# A nanobody against the DUF4180 domain-containing protein of Leptolinea

The starting design was a nanobody (VHH) that sat against a mostly helical face of its target, a DUF4180 domain-containing protein from Leptolinea. All complexes were modelled, and the binding outcomes were predicted from them rather than measured.

Target sequence: MEYNIIELGNKRILECLPDGGIISCENDTLDLVGLCGGEQTEIVLLYHTNLHPDFYDLKTGLAGKVMLKLTNYQIRLAAVIPAKLVGTGRFYEMVIETNRRNDFRVYSTRDEALQWIGKL

Starting design: QVQLQESGGGLVQPGGSLRLSCAASGSIFKILYAGWYRQTPGNQRELVATITSGDTIRYADSLKGRFTISRENAENTVYLQMNSLKPEDTAIYYCKYYLLLGSGTLKLYWGQGTQVTVSS

Modelled complex:
């Protein structure tokens, strides 16, 4: 996963590059955990291009596995995903629920995601 | 517990080569992130190279092409191959590990450093 470290106030953020790689399994998620540990950050900002299509199909279990792994290691995730890709089905319903929490949130724009991170 | 053993440093002539190694011992499940850093007197420790369990590799821009990081999972060992060494590469070289321990705990470790001296 190719990435930048950005600073927002007193928070360090691991920002995945939009073309920096794809998370398709638990091992790819563990790689993010390693990067966060090495860079001393607990916040990941990523883009829809970093997510395998299976992430949007809840029957695959990919979204659940990714989120459980990050939560177990106290890593918060902000995902920039266009509304078209979120859709109106079961993934959308999951997003509505997770956007009520502070461990995983989905926003349409980078600026919205950074606004949420700034309030943590 | 966990111990890091650095080796391969020493005195070499300009244009020479060295291979640094950092072996981790103890109850280790996985090396999530490993890196090499270097420090000269009066300066901050600077990045040389990093590698993750997912094979994400990063080099300091000034060092790419001369230095190569690699890992051996079966031996819990990370290597730095340094070629075409110059006097300005003289420094103490430190390894840094972010480890998933056998207990399931994540922990950051620094080596004690190995001296590299490039002089005629």
């Amino acid at each position: 996963m190719e990435y930048n470290i950005i600073e927002l106030g007193n928070k360090r953020i691991l920002e995945c590059l939009p073309d920096g790689g794809i998370i398709s399994c638990e091992n790819d998620t563990l790689d993010l955990v390693g990067l966060c540990g090495g860079e001393q950050t607990e916040i990941v900002l990523l883009y829809h291009t970093n997510l395998h299509p299976d992430f949007y199909d809840l029957k695959t279990g990919l979204a659940g596995k990714v989120m459980l792994k990050l939560t177990n290691y106290q890593i918060r995730l902000a995902a920039v995903i266009p509304a078209k890709l979120v859709g109106t089905g079961r993934f959308y319903e999951m997003v509505i629920e997770t956007n009520r929490r502070n461990d995983f949130r989905v926003y349409s724009t980078r600026d919205e995601a950074l606004q949420w991170i700034g309030k943590l | 517990q966990v111990q890091l053993q650095e080796s391969g440093g020493g005195l070499v002539q300009p244009g020479g080569s060295l291979r640094l190694s950092c072996a981790a011992s103890g109850s280790i499940f996985k090396i999530l992130y490993a890196g090499w850093y270097r420090q000269t007197p009066g300066n901050q420790r600077e990045l040389v190279a990093t590698i993750t369990s997912g094979d994400t590799i990063r080099y300091a821009d000034s060092l790419k092409g001369r230095f190569t990081i690699s890992r051996e999972n079966a031996e819990n060992t990370v290597y730095l191959q340094m070629n075409s060494l110059k006097p300005e590469d003289t420094a103490i070289y430190y390894c840094k590990y972010y480890l998933l321990l056998g207990s399931g705990t994540l922990k950051l470790y620094w080596g004690q450093g190995t001296q590299v001296t490039v002089s005629s």

Residues are numbered sequentially along each chain, not by an antibody scheme. The binder's CDR1 residues Leu32 and Tyr33 lay along the target helix that carries Leu30, Gly34, Leu35 and Gly38. In CDR2, Thr52, Thr56 and the backbone of Gly54 hydrogen-bonded to target Asp31, while Arg58 reached target Tyr3 and Glu39. In CDR3, Lys96 bonded to the backbone of target Gly38, Tyr98 covered target Gly34 and Gly37, and Leu106 rested on target Tyr73. Each mutant was made from and compared with the working design, the best so far, which at first was the starting design.

1. Y98D replaced the CDR3 tyrosine that lay over target Gly34 and Gly37. The substitution was predicted to weaken binding greatly and was not kept. The mutant could not be placed reliably on the target. Glycines leave a helix's backbone exposed, and a carboxylate pressed against it would probably shed water without finding a compensating charge.

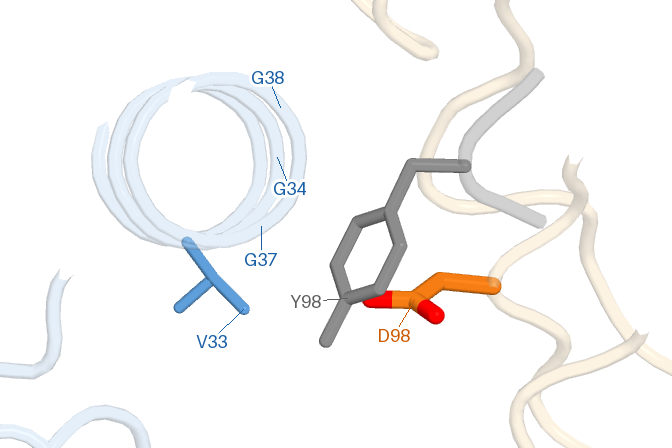
Y98D beside target Val33, Gly34, Gly37 and Gly38, with the old side chain gray, the new one orange and the target's residues blue. Each close-up shows one of several predicted models, with close polar atoms joined by dashes; the discussion ignores those that don't recur across predictions.

2. Y98M changed the same tyrosine, and L106W replaced the CDR3 leucine resting on target Tyr73. Predicted binding weakened sharply, and the pair was discarded. No dependable arrangement of the complex emerged. A flexible methionine may have fitted the helix poorly, or tryptophan may have crowded Tyr73, but the effects could not be separated.

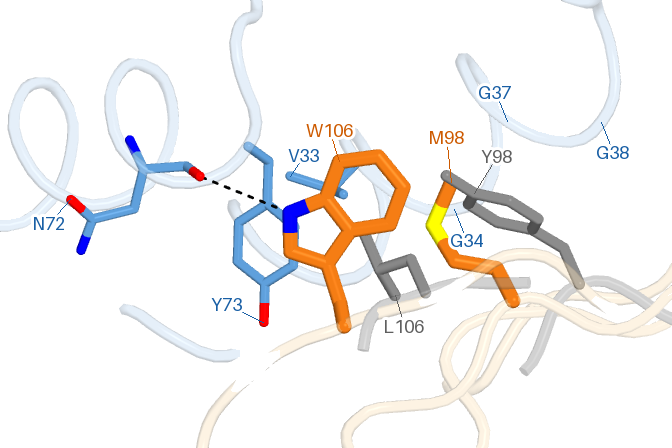
Y98M and L106W with target Val33, Gly34, Gly37, Gly38, Asn72 and Tyr73.

3. S53A removed the hydroxyl from a CDR2 serine that only grazed target Asp31. Predicted binding was essentially unchanged, and the working design stood. Alanine made the same marginal contact, although binder Thr56 lost its hydrogen bond to Asp31. Neither that bond nor the serine hydroxyl appeared essential.

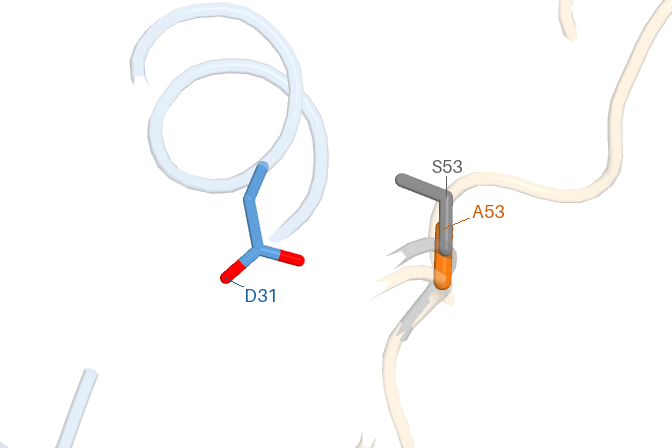
S53A beside target Asp31.

4. L108F put an aromatic ring in place of a CDR3 leucine that lightly brushed target Gly37 and Gln40. It was predicted to weaken binding and was dropped. Phenylalanine settled against Gly37, but binder Lys96 lost its hydrogen bond to target Gly38, as did binder Thr56 to target Asp31. Accommodating the ring probably cost more than its contact returned.

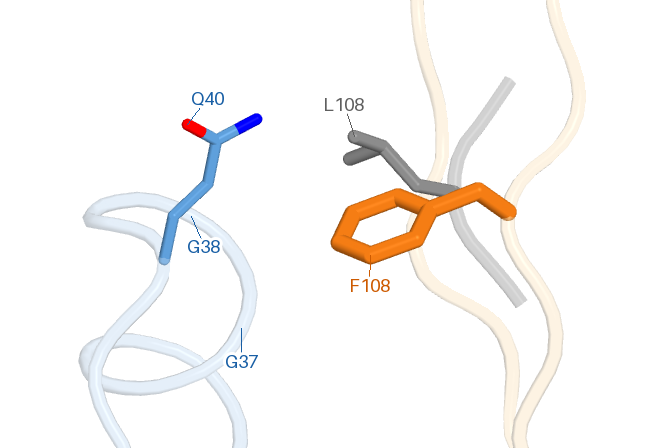
L108F near target Gly37, Gly38 and Gln40.

5. L32G removed the CDR1 side chain lying against target Leu30 and Gly34, while L108I reshaped the leucine near target Gly37 and Gln40. Together they were predicted to weaken binding severely, and neither was retained. The binder's position became uncertain. Lost nonpolar contact and a looser CDR1 were plausible causes, though the isoleucine may have contributed.

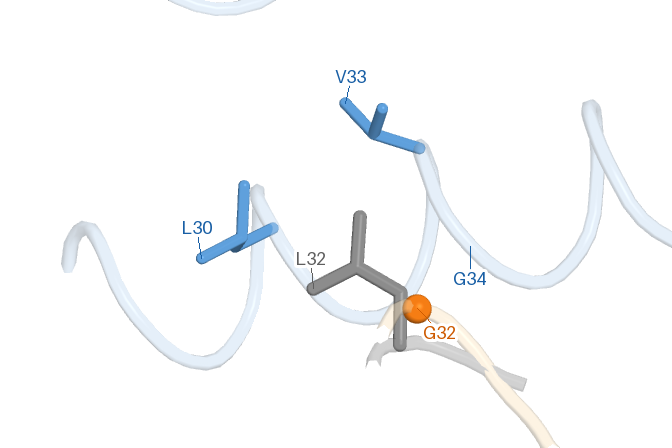
L32G, laid onto the earlier design's pose, with target Leu30, Val33 and Gly34.

6. L32T exchanged the same CDR1 leucine, the partner of target Leu30 and Gly34, for a smaller, polar residue. Binding was predicted to weaken, so leucine stayed. The binder shifted, bringing Thr32 against target Asp31, which gained a salt bridge with binder Lys30 but lost its hydrogen bonds to Thr52 and Gly54. Binder Tyr33 left target Gly34, met Glu39 and bonded to the Gly38 backbone. The leucine seemed to help hold the binder in register along the helix.

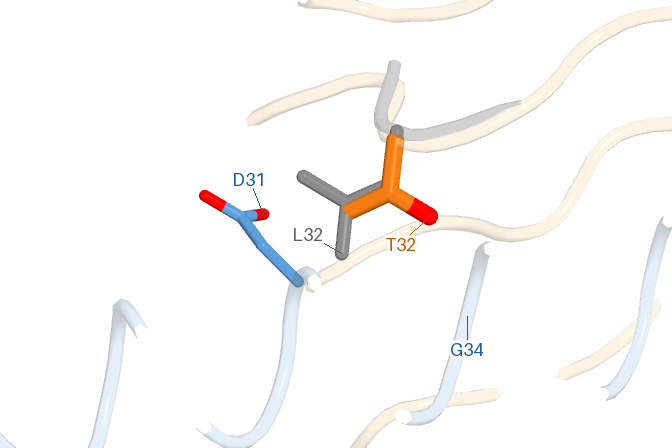
L32T with target Asp31 and Gly34, the old binder laid onto the new pose.

7. L32G again removed the side chain facing target Leu30 and Gly34, now with G104S at a CDR3 glycine that skimmed target Tyr73. The prediction was for much weaker binding, and the mutant was set aside. Its contacts could not be assigned with confidence. A second poor result with Gly32 cast suspicion on the missing leucine, without isolating it.

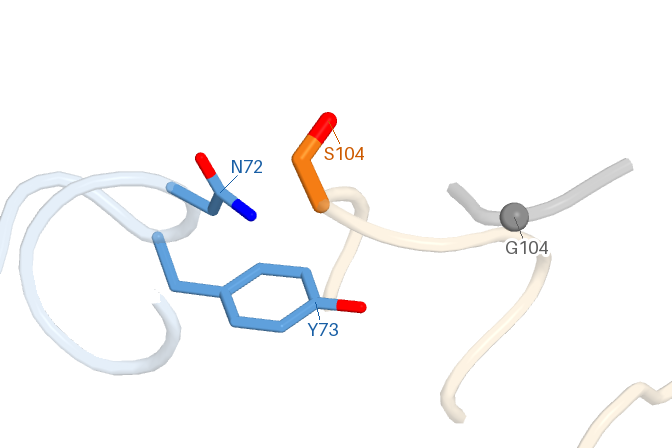
G104S, laid onto the earlier design's pose, near target Asn72 and Tyr73.

8. L32I moved the branch point of the side chain against target Leu30 and Gly34, and S53M lengthened the residue at the edge of target Asp31. This pair was predicted to weaken binding greatly and was not adopted. The model gave no trustworthy placement. Position 32 may have needed leucine's shape as well as its hydrophobicity, or methionine may have disturbed CDR2.

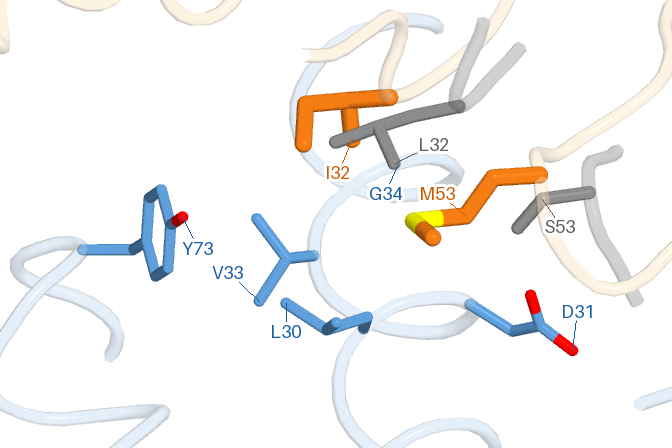
L32I and S53M with target Leu30, Asp31, Val33, Gly34 and Tyr73.

9. K30S replaced a CDR1 lysine in slight contact with target Asn27 and Leu30. R58Q replaced the arginine that lay against and hydrogen-bonded to target Tyr3 and formed a salt bridge with Glu39. Predicted binding weakened, and the working design was retained. Ser30 had no stable partner, Gln58 kept the Tyr3 interactions without the salt bridge, and binder Thr56 lost its bond to target Asp31. Removing positive charge near an acidic surface was a likely cost.

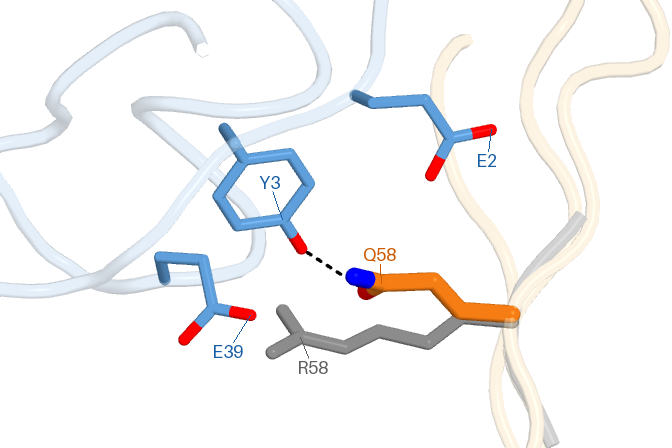
R58Q beside target Glu2, Tyr3 and Glu39.

10. Y33V shortened the CDR1 residue spanning target Gly34, Leu35 and Gly38, while R58Y replaced the arginine engaging target Tyr3 and Glu39. A large weakening of binding was predicted, and both were abandoned. The complex had no well-defined geometry. Valine probably covered less of the helix, and tyrosine could not form a salt bridge, so either change might have been responsible.

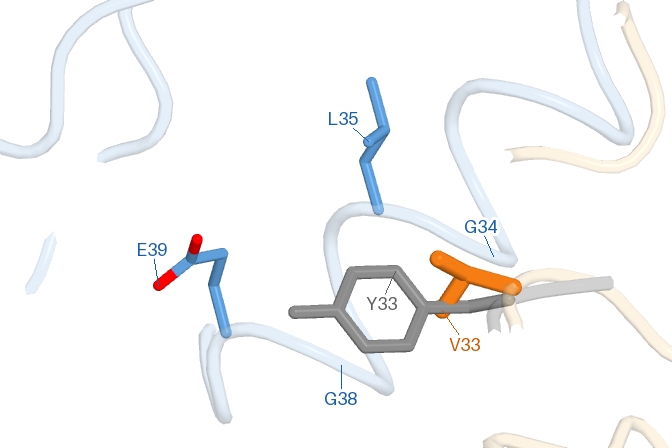
Y33V, laid onto the earlier design's pose, with target Gly34, Leu35, Gly38 and Glu39.

11. T52E altered the CDR2 threonine that hydrogen-bonded to target Asp31 and touched Leu35. It was predicted to weaken binding severely, and threonine remained. No reliable binding mode was found. Glutamate probably did harm by replacing a small hydrogen-bond donor with a longer side chain that repelled Asp31.

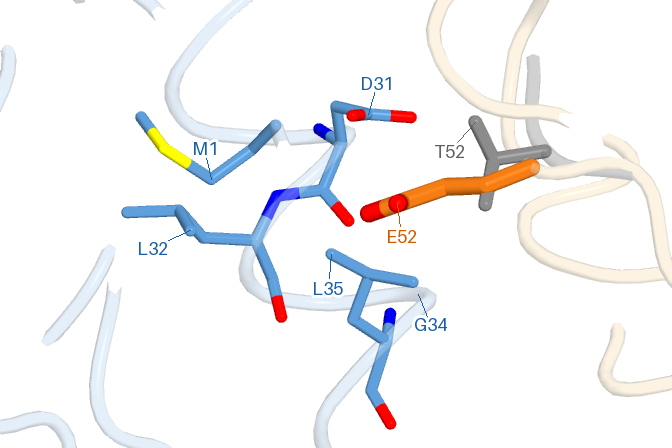
T52E, laid onto the earlier design's pose, among target Met1, Asp31, Leu32, Gly34 and Leu35.

12. G54D added a side chain to the CDR2 glycine whose backbone bonded to target Asp31, and L106T replaced the leucine on target Tyr73. Predicted binding was far weaker, so the pair went no further. The binder's orientation was unresolved. Repulsion from Asp31 and poorer nonpolar cover for Tyr73 were both reasonable explanations.

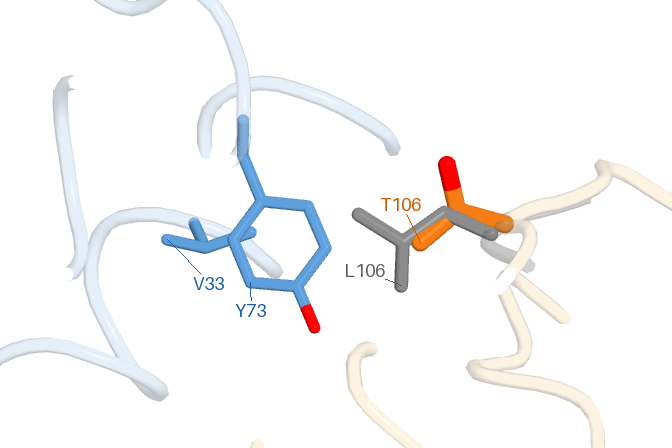
L106T, laid onto the earlier design's pose, near target Val33 and Tyr73.

13. S53K introduced a positive charge at the serine bordering target Asp31. It left predicted binding about the same and was not carried forward. Lysine remained at the fringe of Asp31 and formed no salt bridge, which suggested that this side chain was poorly placed to use the nearby charge.

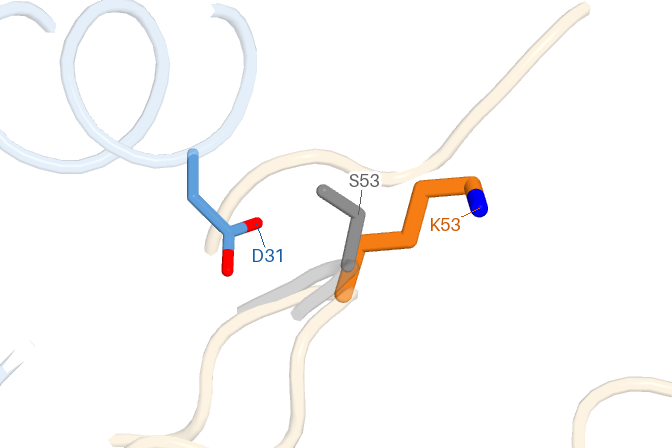
S53K beside target Asp31.

14. Y98V put a small, branched residue in place of the tyrosine over target Gly34 and Gly37. The substitution was predicted to strengthen binding, and this mutant became the working design. Valine kept the Gly37 contact and gave up Gly34, so the contacts alone did not explain the gain. A compact nonpolar group may have let the helix seat more comfortably, without aspartate's cost of burying a charge.

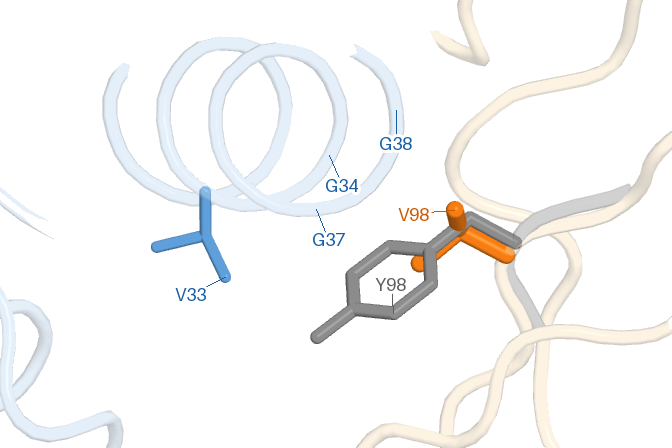
Y98V with target Val33, Gly34, Gly37 and Gly38.

15. Y33F removed the hydroxyl from the ring over target Gly34, Leu35 and Gly38. R58K replaced the arginine, which now lay against target Tyr3 and bonded to its side chain and backbone. Little change in binding was predicted, and neither substitution was kept. Phenylalanine preserved the ring's contacts, whereas lysine only just reached target Tyr3 and Glu39. A ring at 33 and a positive charge at 58 appeared sufficient in this combination.

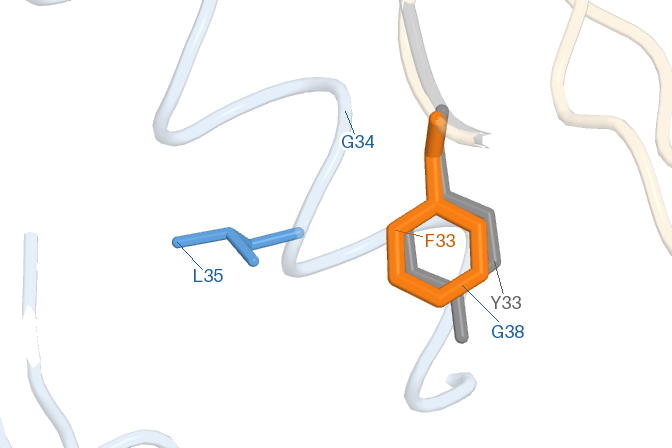
Y33F beside target Gly34, Leu35 and Gly38.

16. K30F replaced the lysine skirting target Asn27 and Leu30, and L106I changed the leucine that now touched both target Val33 and Tyr73. They were predicted to weaken binding greatly and were rejected. Phe30 found no lasting contact and Ile106 kept both partners, leaving the size of the loss unexplained. The missing charge or the altered branching may have mattered.

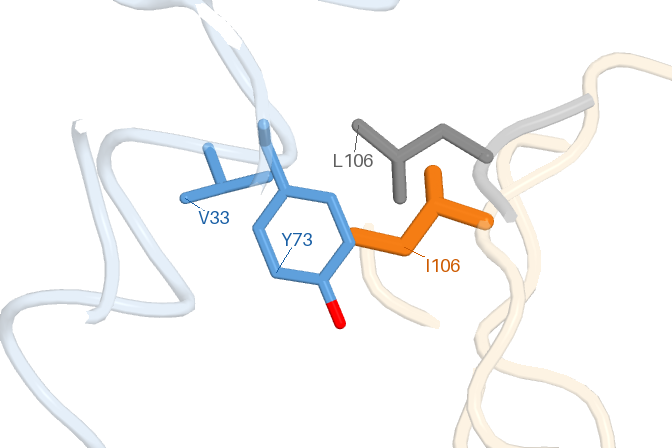
L106I with target Val33 and Tyr73.

17. L100F enlarged a CDR3 leucine in glancing contact with target Tyr73. Binding was predicted to weaken, and the working design stood. The new ring lay against Tyr73, but binder Leu32 lost contact with target Gly34, and binder Tyr33 with target Leu35. Extra bulk in CDR3 may have levered CDR1 away from the helix.

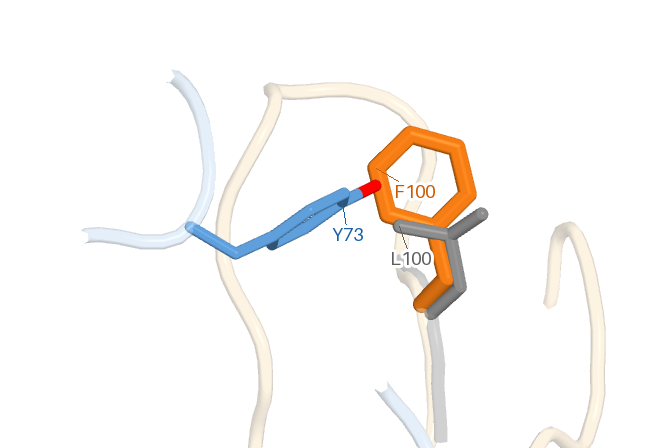
L100F beside target Tyr73.

18. S53A changed the serine at the margin of target Asp31, and G54Y replaced the glycine whose backbone bonded to that aspartate. The pair was predicted to strengthen binding, and both joined Val98 in the working design. The backbones of Ala53 and Tyr54 each bonded to Asp31, while the tyrosine covered target Asn27, Leu30 and Asp31 and hydrogen-bonded to Asn27. Since S53A alone had been neutral earlier, the tyrosine probably supplied much of the gain, although the two may have cooperated.

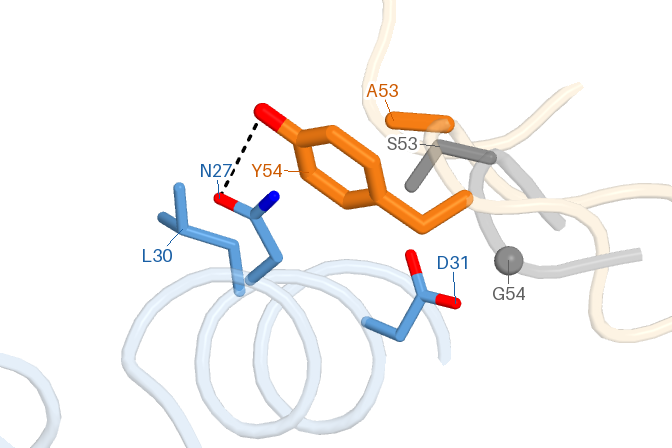
G54Y and S53A with target Asn27, Leu30 and Asp31.

19. T56I replaced the CDR2 threonine that hydrogen-bonded to target Asp31 and the Met1 backbone. L100A trimmed the leucine that by now rested against target Tyr73. Predicted binding strengthened, and both substitutions were kept. Ile56 traded the hydrogen bonds for close packing with the same residues, and Ala100 still reached Tyr73. Added nonpolar contact, relief of crowding or both could have accounted for the gain.

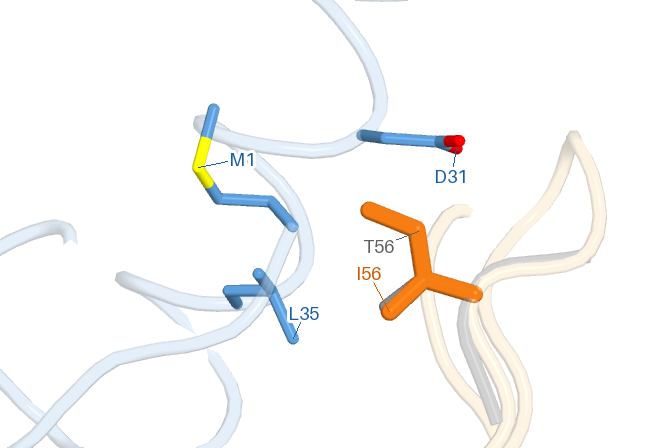
T56I among target Met1, Asp31 and Leu35.

The best design overall carried S53A, G54Y, T56I, Y98V and L100A. Its interface was modelled with confidence, and it was predicted to bind far more strongly than the starting design.

Final design: QVQLQESGGGLVQPGGSLRLSCAASGSIFKILYAGWYRQTPGNQRELVATITAYDIIRYADSLKGRFTISRENAENTVYLQMNSLKPEDTAIYYCKYVLALGSGTLKLYWGQGTQVTVSS

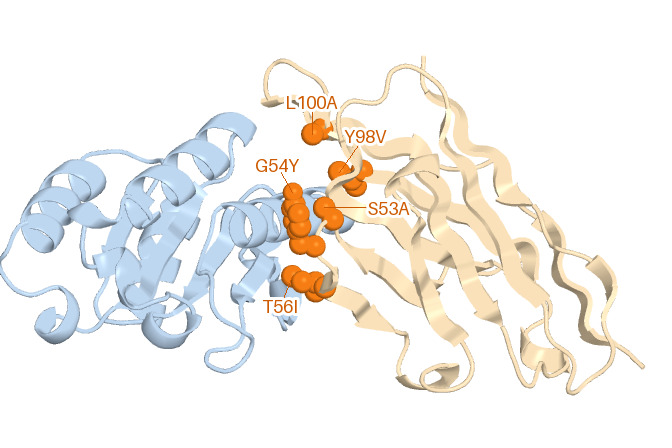
The whole final complex, with the target pale blue, the binder pale orange and the side chains that differ from the start as orange spheres.

The predictions favored a close, largely nonpolar fit over the target helix at Gly34, Gly37 and Gly38. On the binder this meant leucine at 32, an aromatic ring at 33 and a compact valine at 98, with Lys96 bonding to the helix backbone and Leu106 covering target Val33 and Tyr73. Target Asp31 served as the polar anchor, held by binder Thr52 and the backbone at 53 and 54. Around it, the preferred design had tyrosine at 54, introduced with Ala53, and isoleucine at 56, introduced with Ala100. It also kept a positive side chain at 58, facing target Tyr3 and Glu39.

The predictions disfavored acidic residues at binder positions 52 and 98, and phenylalanine at 100 or 108, where a local contact came at the expense of others. Every mutant that altered binder Lys30, Leu32 or Leu106 also fared worse, although only Leu32 was ever changed alone.